Fitting a nanobody to a TetR family regulator

How do you cover a greasy patch of protein when charged and polar groups sit right beside it? Nonpolar side chains favor close, dry contact, while polar groups need a partner to replace the water they lose. That is the problem at this largely helical site on our target, a TetR family transcriptional regulator from an unclassified Streptomyces. Every structure and outcome here comes from computer prediction, and none has been tested at the bench.

The target sequence: MLAHVEQRDQQIRTAMTESFRTTADPEALLMKLTAGIGEEICGPGFRGCPFINAAAEYPVPDHPVRQAVQADRSWFRQTVHNLAAVAGCPDSEHTTAVQVLLRDGAMAGGNLDVPGSVRDHLIRMGRTVLTERHRAQ

The starting nanobody: EVQLVESGGGLVQTGDSLRLSCAASGSISGNAIMAWFRQAPGKQRELVARVTPDGTAHYADFAKVRFTISRDTAKQTVYLQMSSLRPEDTAVYYCAVFPGLGLYWGQGTQVTVSS

Structure prediction before any mutation:
């Protein structure tokens, strides 16, 4: 369990680092992160969020599996926050909170509902949150 | 680790110009975005301008006409040329570097514009 969670965490971080090397556009990087979540939920053998599933098996907060899950969540929040700030989102903390909700909902919905439909809604709403500053008065 | 040192702030009058500088110590990625943010009393920190490694600049709407961002990659330095300053430009101006997934901040430099 712990090795699987750590391997998945490293795969995600490596993929984002490679994406940054090809573009410095923070909006594009945020959309790549969102699209990556969509690809995961539509992939063969998707069984829900590996981090949430692992955390459910280990209720003790200090367990190494739970610590690895929290490290992934902290990394994701910090990554989205930094990209939103550099992109000029007026409320980067709100943008971050919404993106976390979207990720968690898509992972659950991709396991329980129609993955392609969940992906389409995830991408549409992810873009809307990024452009929210253009609609706010 | 990256350390950022801003300079060039001060007390000026409406209509004056200022040039802010920020030098990064330590090695930053060639892909780093360098940026200026500001925070006025009681307000959220907001992007003023950013510049990509290729020199392409992006500006907040309030800054497009009056401010110019530039960088010197060899010196790892970013500049903000501010013209036609107004009292509403009064803020602490922060330098920021985005060399990947991290975001580094300077200590800030105060700009005060009197009427």
């Amino acid at each position: 369990m712990l090795a699987h969670v750590e391997q998945r965490d490293q795969q995600i971080r490596t993929a984002m680092t490679e994406s940054f090397r090809t573009t410095a556009d923070p909006e594009a990087l945020l959309m790549k992160l969102t699209a990556g979540i969509g690809e995961e939920i539509c992939g063969p053998g998707f069984r829900g969020c590996p981090f949430i599933n692992a955390a459910a098996e280990y209720p003790v907060p200090d367990h190494p599996v739970r610590q690895a899950v929290q490290a992934d969540r902290s990394w994701f929040r910090q990554t989205v926050h930094n990209l939103a700030a550099v992109a000029g989102c007026p409320d980067s903390e709100h943008t971050t909170a919404v993106q976390v909700l979207l990720r968690d909902g898509a992972m659950a919905g991709g396991n329980l509902d129609v993955p392609g439909s969940v992906r389409d809604h995830l991408i549409r709403m992810g873009r809307t949150v990024l452009t929210e500053r253009h609609r706010a008065q | 680790e990256v350390q950022l040192v801003e300079s060039g702030g001060g007390l000026v009058q409406t209509g004056d110009s200022l040039r802010l500088s920020c030098a990064a110590s330590g090695s930053i990625s060639g892909n780093a975005i360098m940026a200026w943010f500001r925070q006025a009393p009681g307000k959220q920190r907001e992007l003023v301008a950013r510049v990509t490694p290729d020199g392409t600049a992006h500006y907040a709407d309030f800054a497009k006409v009056r401010f110019t961002i530039s960088r010197d990659t060899a010196k790892q330095t970013v500049y903000l040329q501010m013209s036609s300053l107004r009292p509403e430009d009064t803020a602490v101006y922060y330098c920021a570097v985005f060399p990947g997934l991290g975001l580094y901040w300077g200590q800030g430099t105060q700009v005060t514009v009197s009427s």

Numbering runs sequentially along each chain, with no antibody scheme. At the outset, the binder's I33, in CDR1, lies against the target's A24 and V86, and R50, in CDR2, reaches P26, V86 and A87. From the framework, F37 meets the target's A85 and L47 meets G88. In CDR3, F98 covers the target's F20, N82, L83 and V86, with L101 and L103 also touching N82. Each variant is compared with its parent, the best design up to that point.

1. With L to Y at position 103, in CDR3, the binder is predicted to end up binding worse. Leucine rests against the target's N82 and V86, whereas tyrosine keeps only N82. A flat ring with a polar tip may fit less comfortably here than a branched aliphatic chain. We keep the parent.

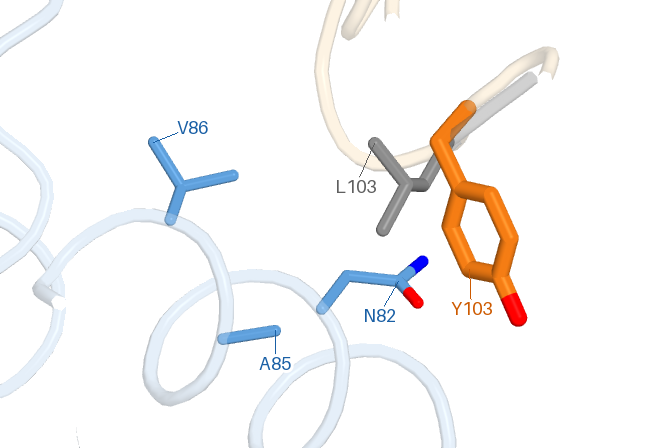
L to Y at position 103 near the target's N82, A85 and V86, with the old side chain gray, the new one orange and target residues blue. Dashes in these pictures mark polar contacts in a single prediction; the text follows the consensus of the predictions, so the two can differ.

2. Take N to Y at position 31, in CDR1, with F to W at 98 and G to L at 102, in CDR3. The predicted verdict is a large loss. In the parent, F98 is well engaged, N31 skims the target's F20, R21 and A24, and G102 skims N82. The variant cannot be placed reliably on the target. All three side chains grow, so crowding is plausible, but we cannot single one out, and we keep none.

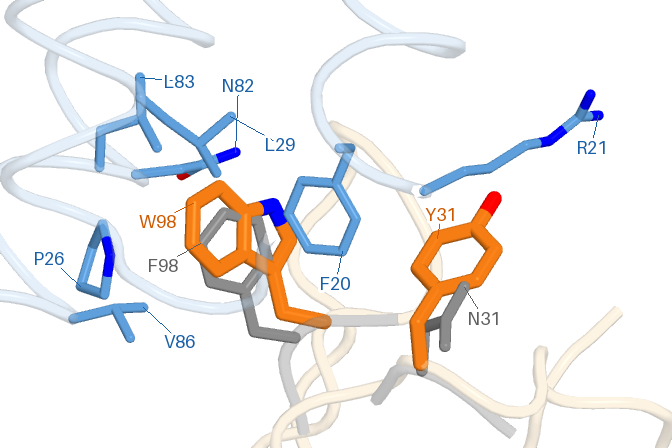
F to W at position 98 and N to Y at 31, with target residues including F20, R21, L83 and V86.

3. Now I to L at position 33, in CDR1: predicted binding improves over the parent. Isoleucine touches the target's A24 and V86. Leucine keeps A24, while the binder's F37 picks up V86. Moving the branch away from the backbone may let these nonpolar surfaces settle together more easily. This becomes the parent.

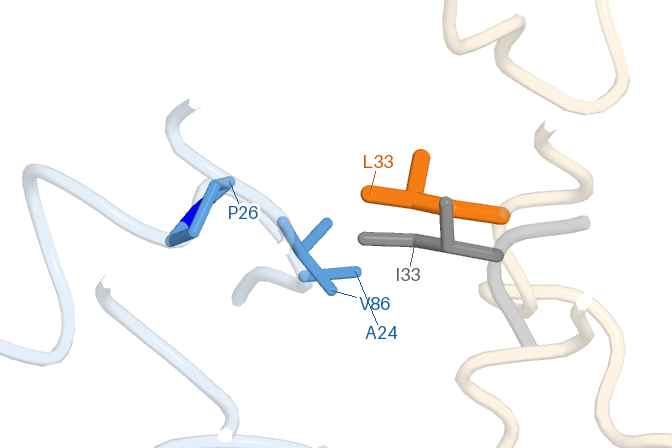
I to L at position 33, beside the target's A24, P26 and V86.

4. As for Y to F at position 59, in CDR2, the binder is expected to bind about as well as before. Neither ring makes lasting contact with the target, so the lost hydroxyl seems to have little to do at the interface. The parent stays.

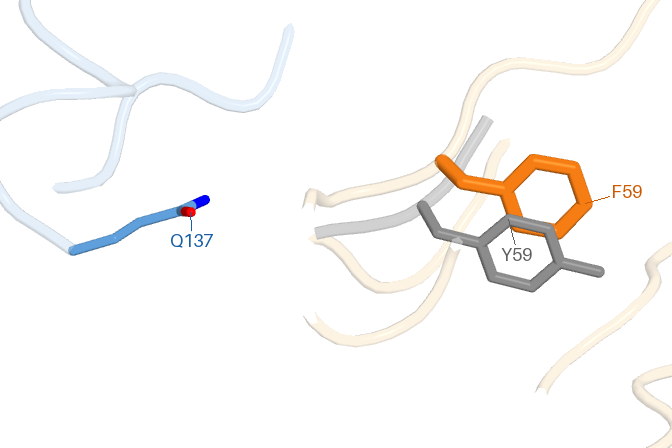
Y to F at position 59, with the target's Q137.

5. Next comes S to I at position 29, in CDR1, and the computed verdict is a loss. Serine grazes the target's F20, but isoleucine finds no stable contact, although the binder's L33 now reaches V86. A greasy side chain without a partner may simply unsettle the loop. We drop it.

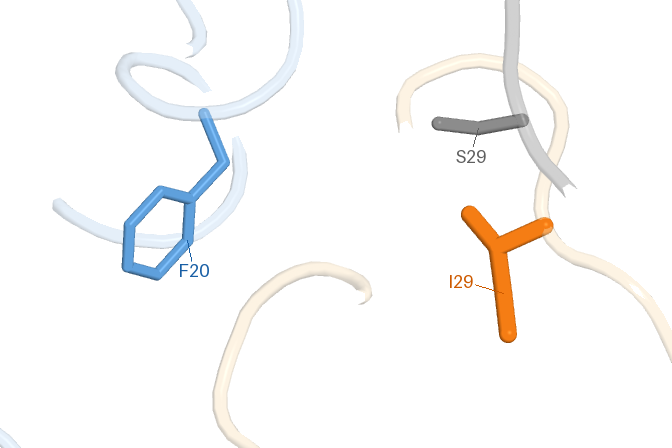
S to I at position 29, with the target's F20.

6. N to H at position 31, with F to I at 98: predicted binding deteriorates sharply. In this parent, N31 leans on the target's F20 and hydrogen-bonds to the backbone of F20 and R21. Histidine engages only R21. Isoleucine at 98 keeps F20 and V86 but loses L83, and the binder's L103 loses V86. The fit appears to loosen in both loops, and either change could be responsible. Neither is kept.

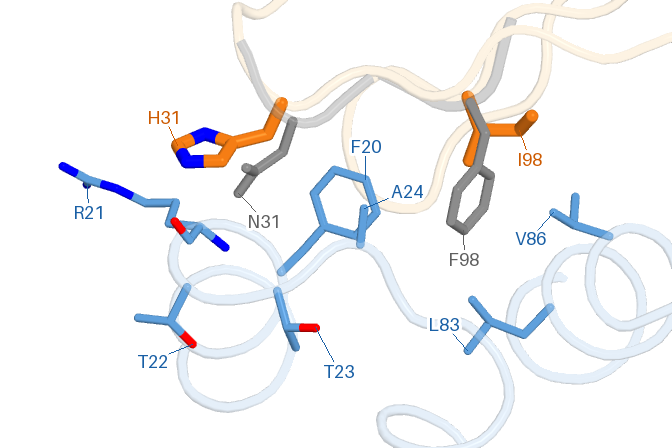
N to H at position 31 and F to I at 98, with target residues including F20, R21, L83 and V86.

7. With L to Y at position 33, the binder ends up binding worse in the prediction. Leucine touches only the target's A24. Tyrosine adds P26 and V86, and hydrogen-bonds to the A24 backbone. That looks richer, so the contacts do not explain the result, though accommodating the ring could carry a cost. L33 stays.

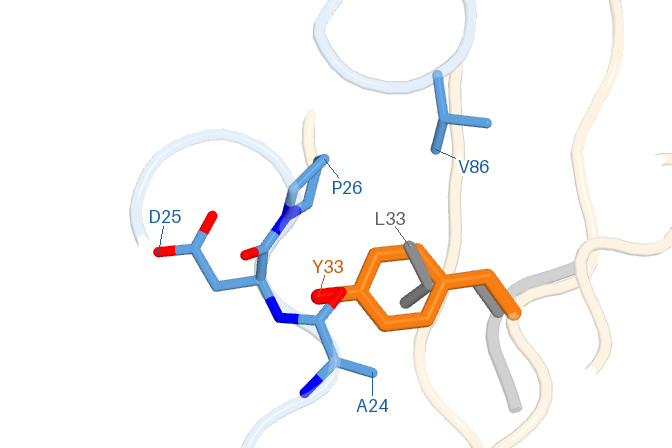
L to Y at position 33, among the target's A24, D25, P26 and V86.

8. Consider R to L at position 50, in CDR2. The predicted verdict is a large loss. Arginine lies against the target's P26 and V86 and hydrogen-bonds to the backbone of V86 and A87, at the end of a helix. With leucine, no dependable arrangement of the complex emerges. Helix ends like this expose carbonyl oxygens, which suit arginine's donors and which a leucine side chain cannot satisfy. We retain R50.

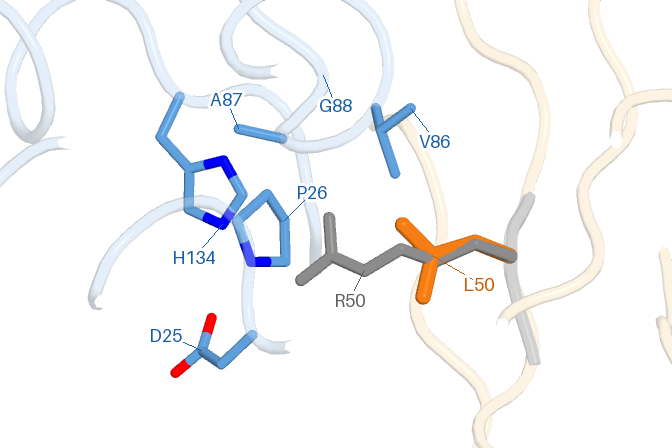
R to L at position 50, with the variant overlaid on the earlier design's pose near the target's P26, V86 and A87.

9. R to L at position 50, now with L to T at 103: computed binding falls far below the parent's. The parent uses these positions to reach the target's P26, N82, V86 and A87, while the variant again has no trustworthy placement. The change at 50 does this alone, so we learn little about threonine beyond its offering no rescue. The parent stands.

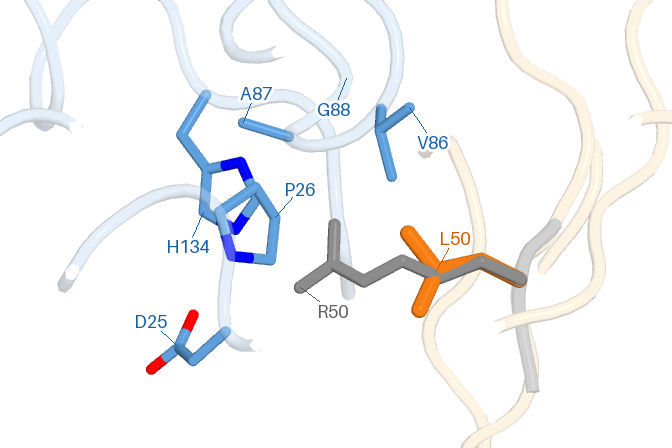
R to L at position 50 in this variant, superimposed on the earlier pose beside the target's P26, V86 and A87.

10. As for G to N at position 100, in CDR3, the binder is predicted to bind much as before. Glycine only brushes the target's F20, and asparagine makes no persistent contact. The loop apparently has room for a small polar side chain without gaining from this one. We leave the parent alone.

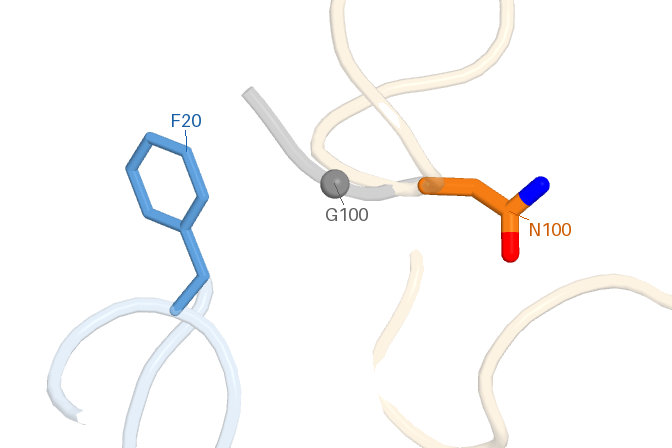
G to N at position 100, with the target's F20.

11. Take Y to F at position 59 with L to R at 103. The predicted verdict is a loss. Position 59 remains out of contact, and arginine gives up leucine's hold on the target's N82 and V86. Other contacts shift: the binder's F98, P99 and L101 gain the target's L29, F20 and N82 respectively, while N31 no longer leans on F20 and L101 leaves M16. Since the change at 59 is neutral alone, suspicion falls on putting a charge beside nonpolar V86. We keep neither.

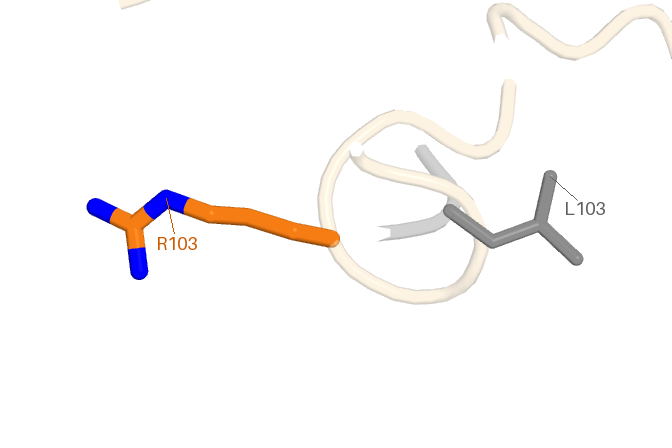
L to R at position 103, with the old binder overlaid on the new pose and no target residue near enough to draw.

12. P to K at position 99, with G to D at 100, both in CDR3: modelled binding improves over the parent. Before and after, both positions merely graze the target's F20, so direct contacts do not account for the gain. Replacing a rigid proline and a flexible glycine may alter the loop's preferred shape. The pair goes forward together.

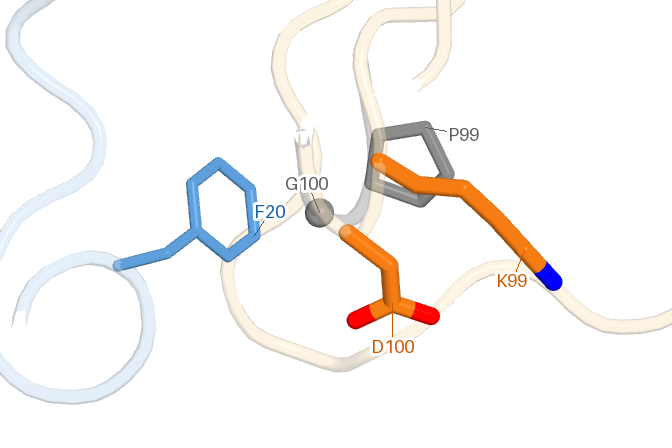
P to K at position 99 and G to D at 100, near the target's F20.

13. With F to N at position 98 and K to V at 99, the binder ends up predicted to bind about as well as before. Asparagine keeps the target's V86 but loses F20 and L83, and position 99 still only skims F20. The binder's L33 gains P26 and V86, R50 shifts its nonpolar contact from V86 to A87, and Q44 loses a hydrogen bond to the target's D91. Gains and losses may cancel, and the ring at 98 seems dispensable here. The parent stays.

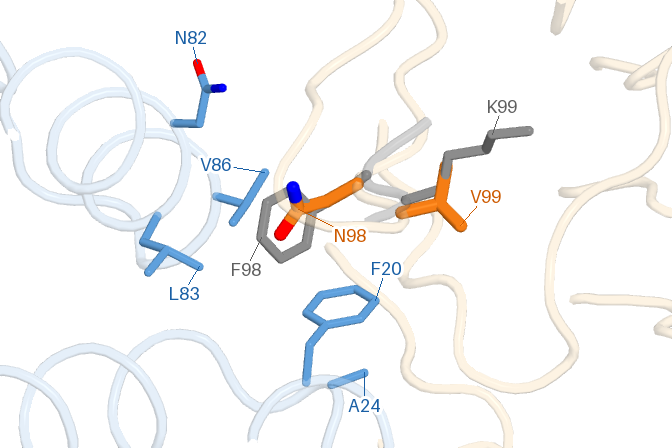
F to N at position 98 and K to V at 99, with target residues including F20, L83 and V86.

14. Next are N to G at position 31, F to L at 98 and G to N at 102. The computed verdict is a gain. Glycine gives up the hydrogen bond to the target's F20 backbone, leucine keeps F20 but releases L83 and V86, and position 102 still just brushes N82. Meanwhile the binder's L33 gains P26 and V86, and P53 reaches A24, although R50 no longer rests against V86 and Q44 loses its bond to D91. Smaller side chains may let neighbors seat better, but no change is isolated. All three go forward.

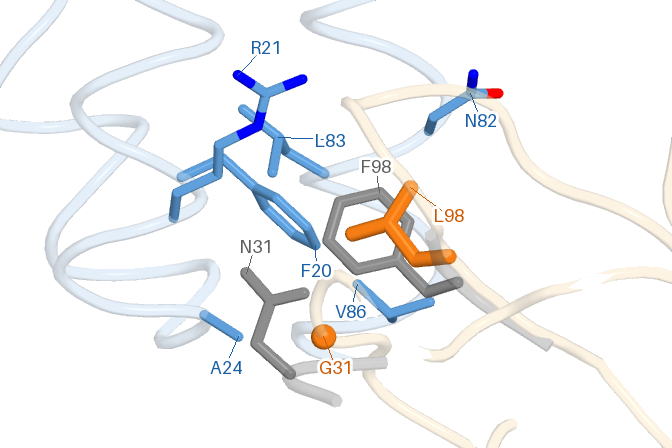
F to L at position 98 and N to G at 31, with target residues including F20, R21, A24 and V86.

15. L to I at positions 33 and 101, with L to F at 103: predicted binding deteriorates. I33 trades the target's P26 for F20. I101 preserves leucine's contacts with M16, F20, T79 and L83, and the backbone hydrogen bond to N82. F103 adds A85 and V86. The binder's R50 and L98 also gain V86, while F37 loses it. These contacts give no clear explanation, though isoleucine at 33 and a ring at 103 have each fared worse than leucine before. We keep the leucines.

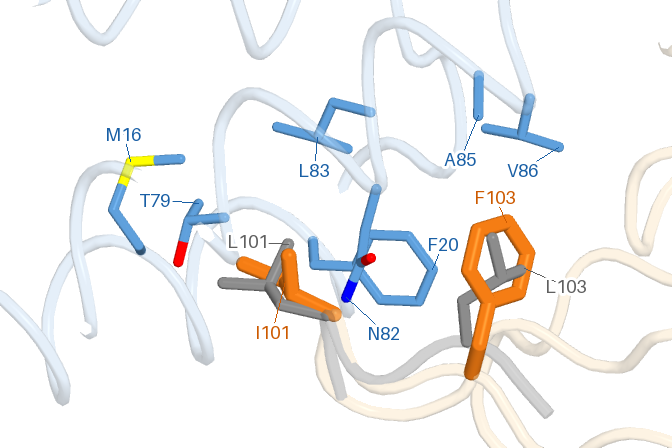
L to I at position 101 and L to F at 103, with target residues including M16, F20, N82 and V86.

16. As for D to A at position 100 with L to F at 101, the binder is expected to bind about as well as before. In this parent, D100 forms a salt bridge with the target's R21, which alanine cannot make. Phenylalanine preserves leucine's contacts. The binder's R50 gains a salt bridge with the target's D25 and N102 a hydrogen bond to Q78, while L33 loses A24 and L98 loses F20. These exchanges may balance, and the parent stays.

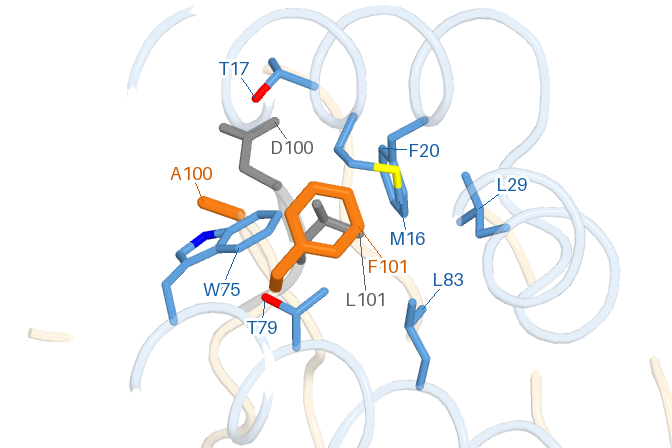
L to F at position 101 and D to A at 100, with target residues including M16, F20, W75 and L83.

The best design is therefore variant 14, carrying G31, L33, L98, K99, D100 and N102. It is predicted to bind far better than the starting nanobody, and its interface is modelled with confidence.

Its sequence: EVQLVESGGGLVQTGDSLRLSCAASGSISGGALMAWFRQAPGKQRELVARVTPDGTAHYADFAKVRFTISRDTAKQTVYLQMSSLRPEDTAVYYCAVLKDLNLYWGQGTQVTVSS

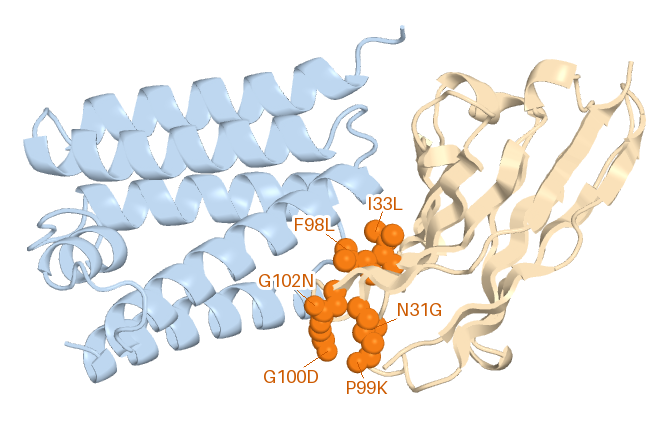
The whole final complex, with the target pale blue, the binder pale orange and side chains that differ from the start as orange spheres.

So what does this target want? The predictions favor arginine at binder position 50, hydrogen-bonding to the backbone of the target's V86 and A87, even with the target's positively charged R133 nearby. Around it, they favor moderately sized nonpolar side chains: L33 against the target's A24, P26 and V86, L98 against F20, and L103 against N82. The binder's F37 and L47 cover A85, V86 and G88, though neither is varied here. Position 101 spans the target's M16, F20, T79 and L83 and bonds to N82 through its backbone, with leucine or perhaps phenylalanine. The binder's D100 pairs with the target's R21, but that bridge appears replaceable.

The predictions argue against leucine at 50, tyrosine at 33 or 103, and isoleucine at 29. Less directly, they discourage a charge at 103 and enlarging 31, 98 and 102 together. On this surface, a longer set of contacts does not reliably mean better predicted binding.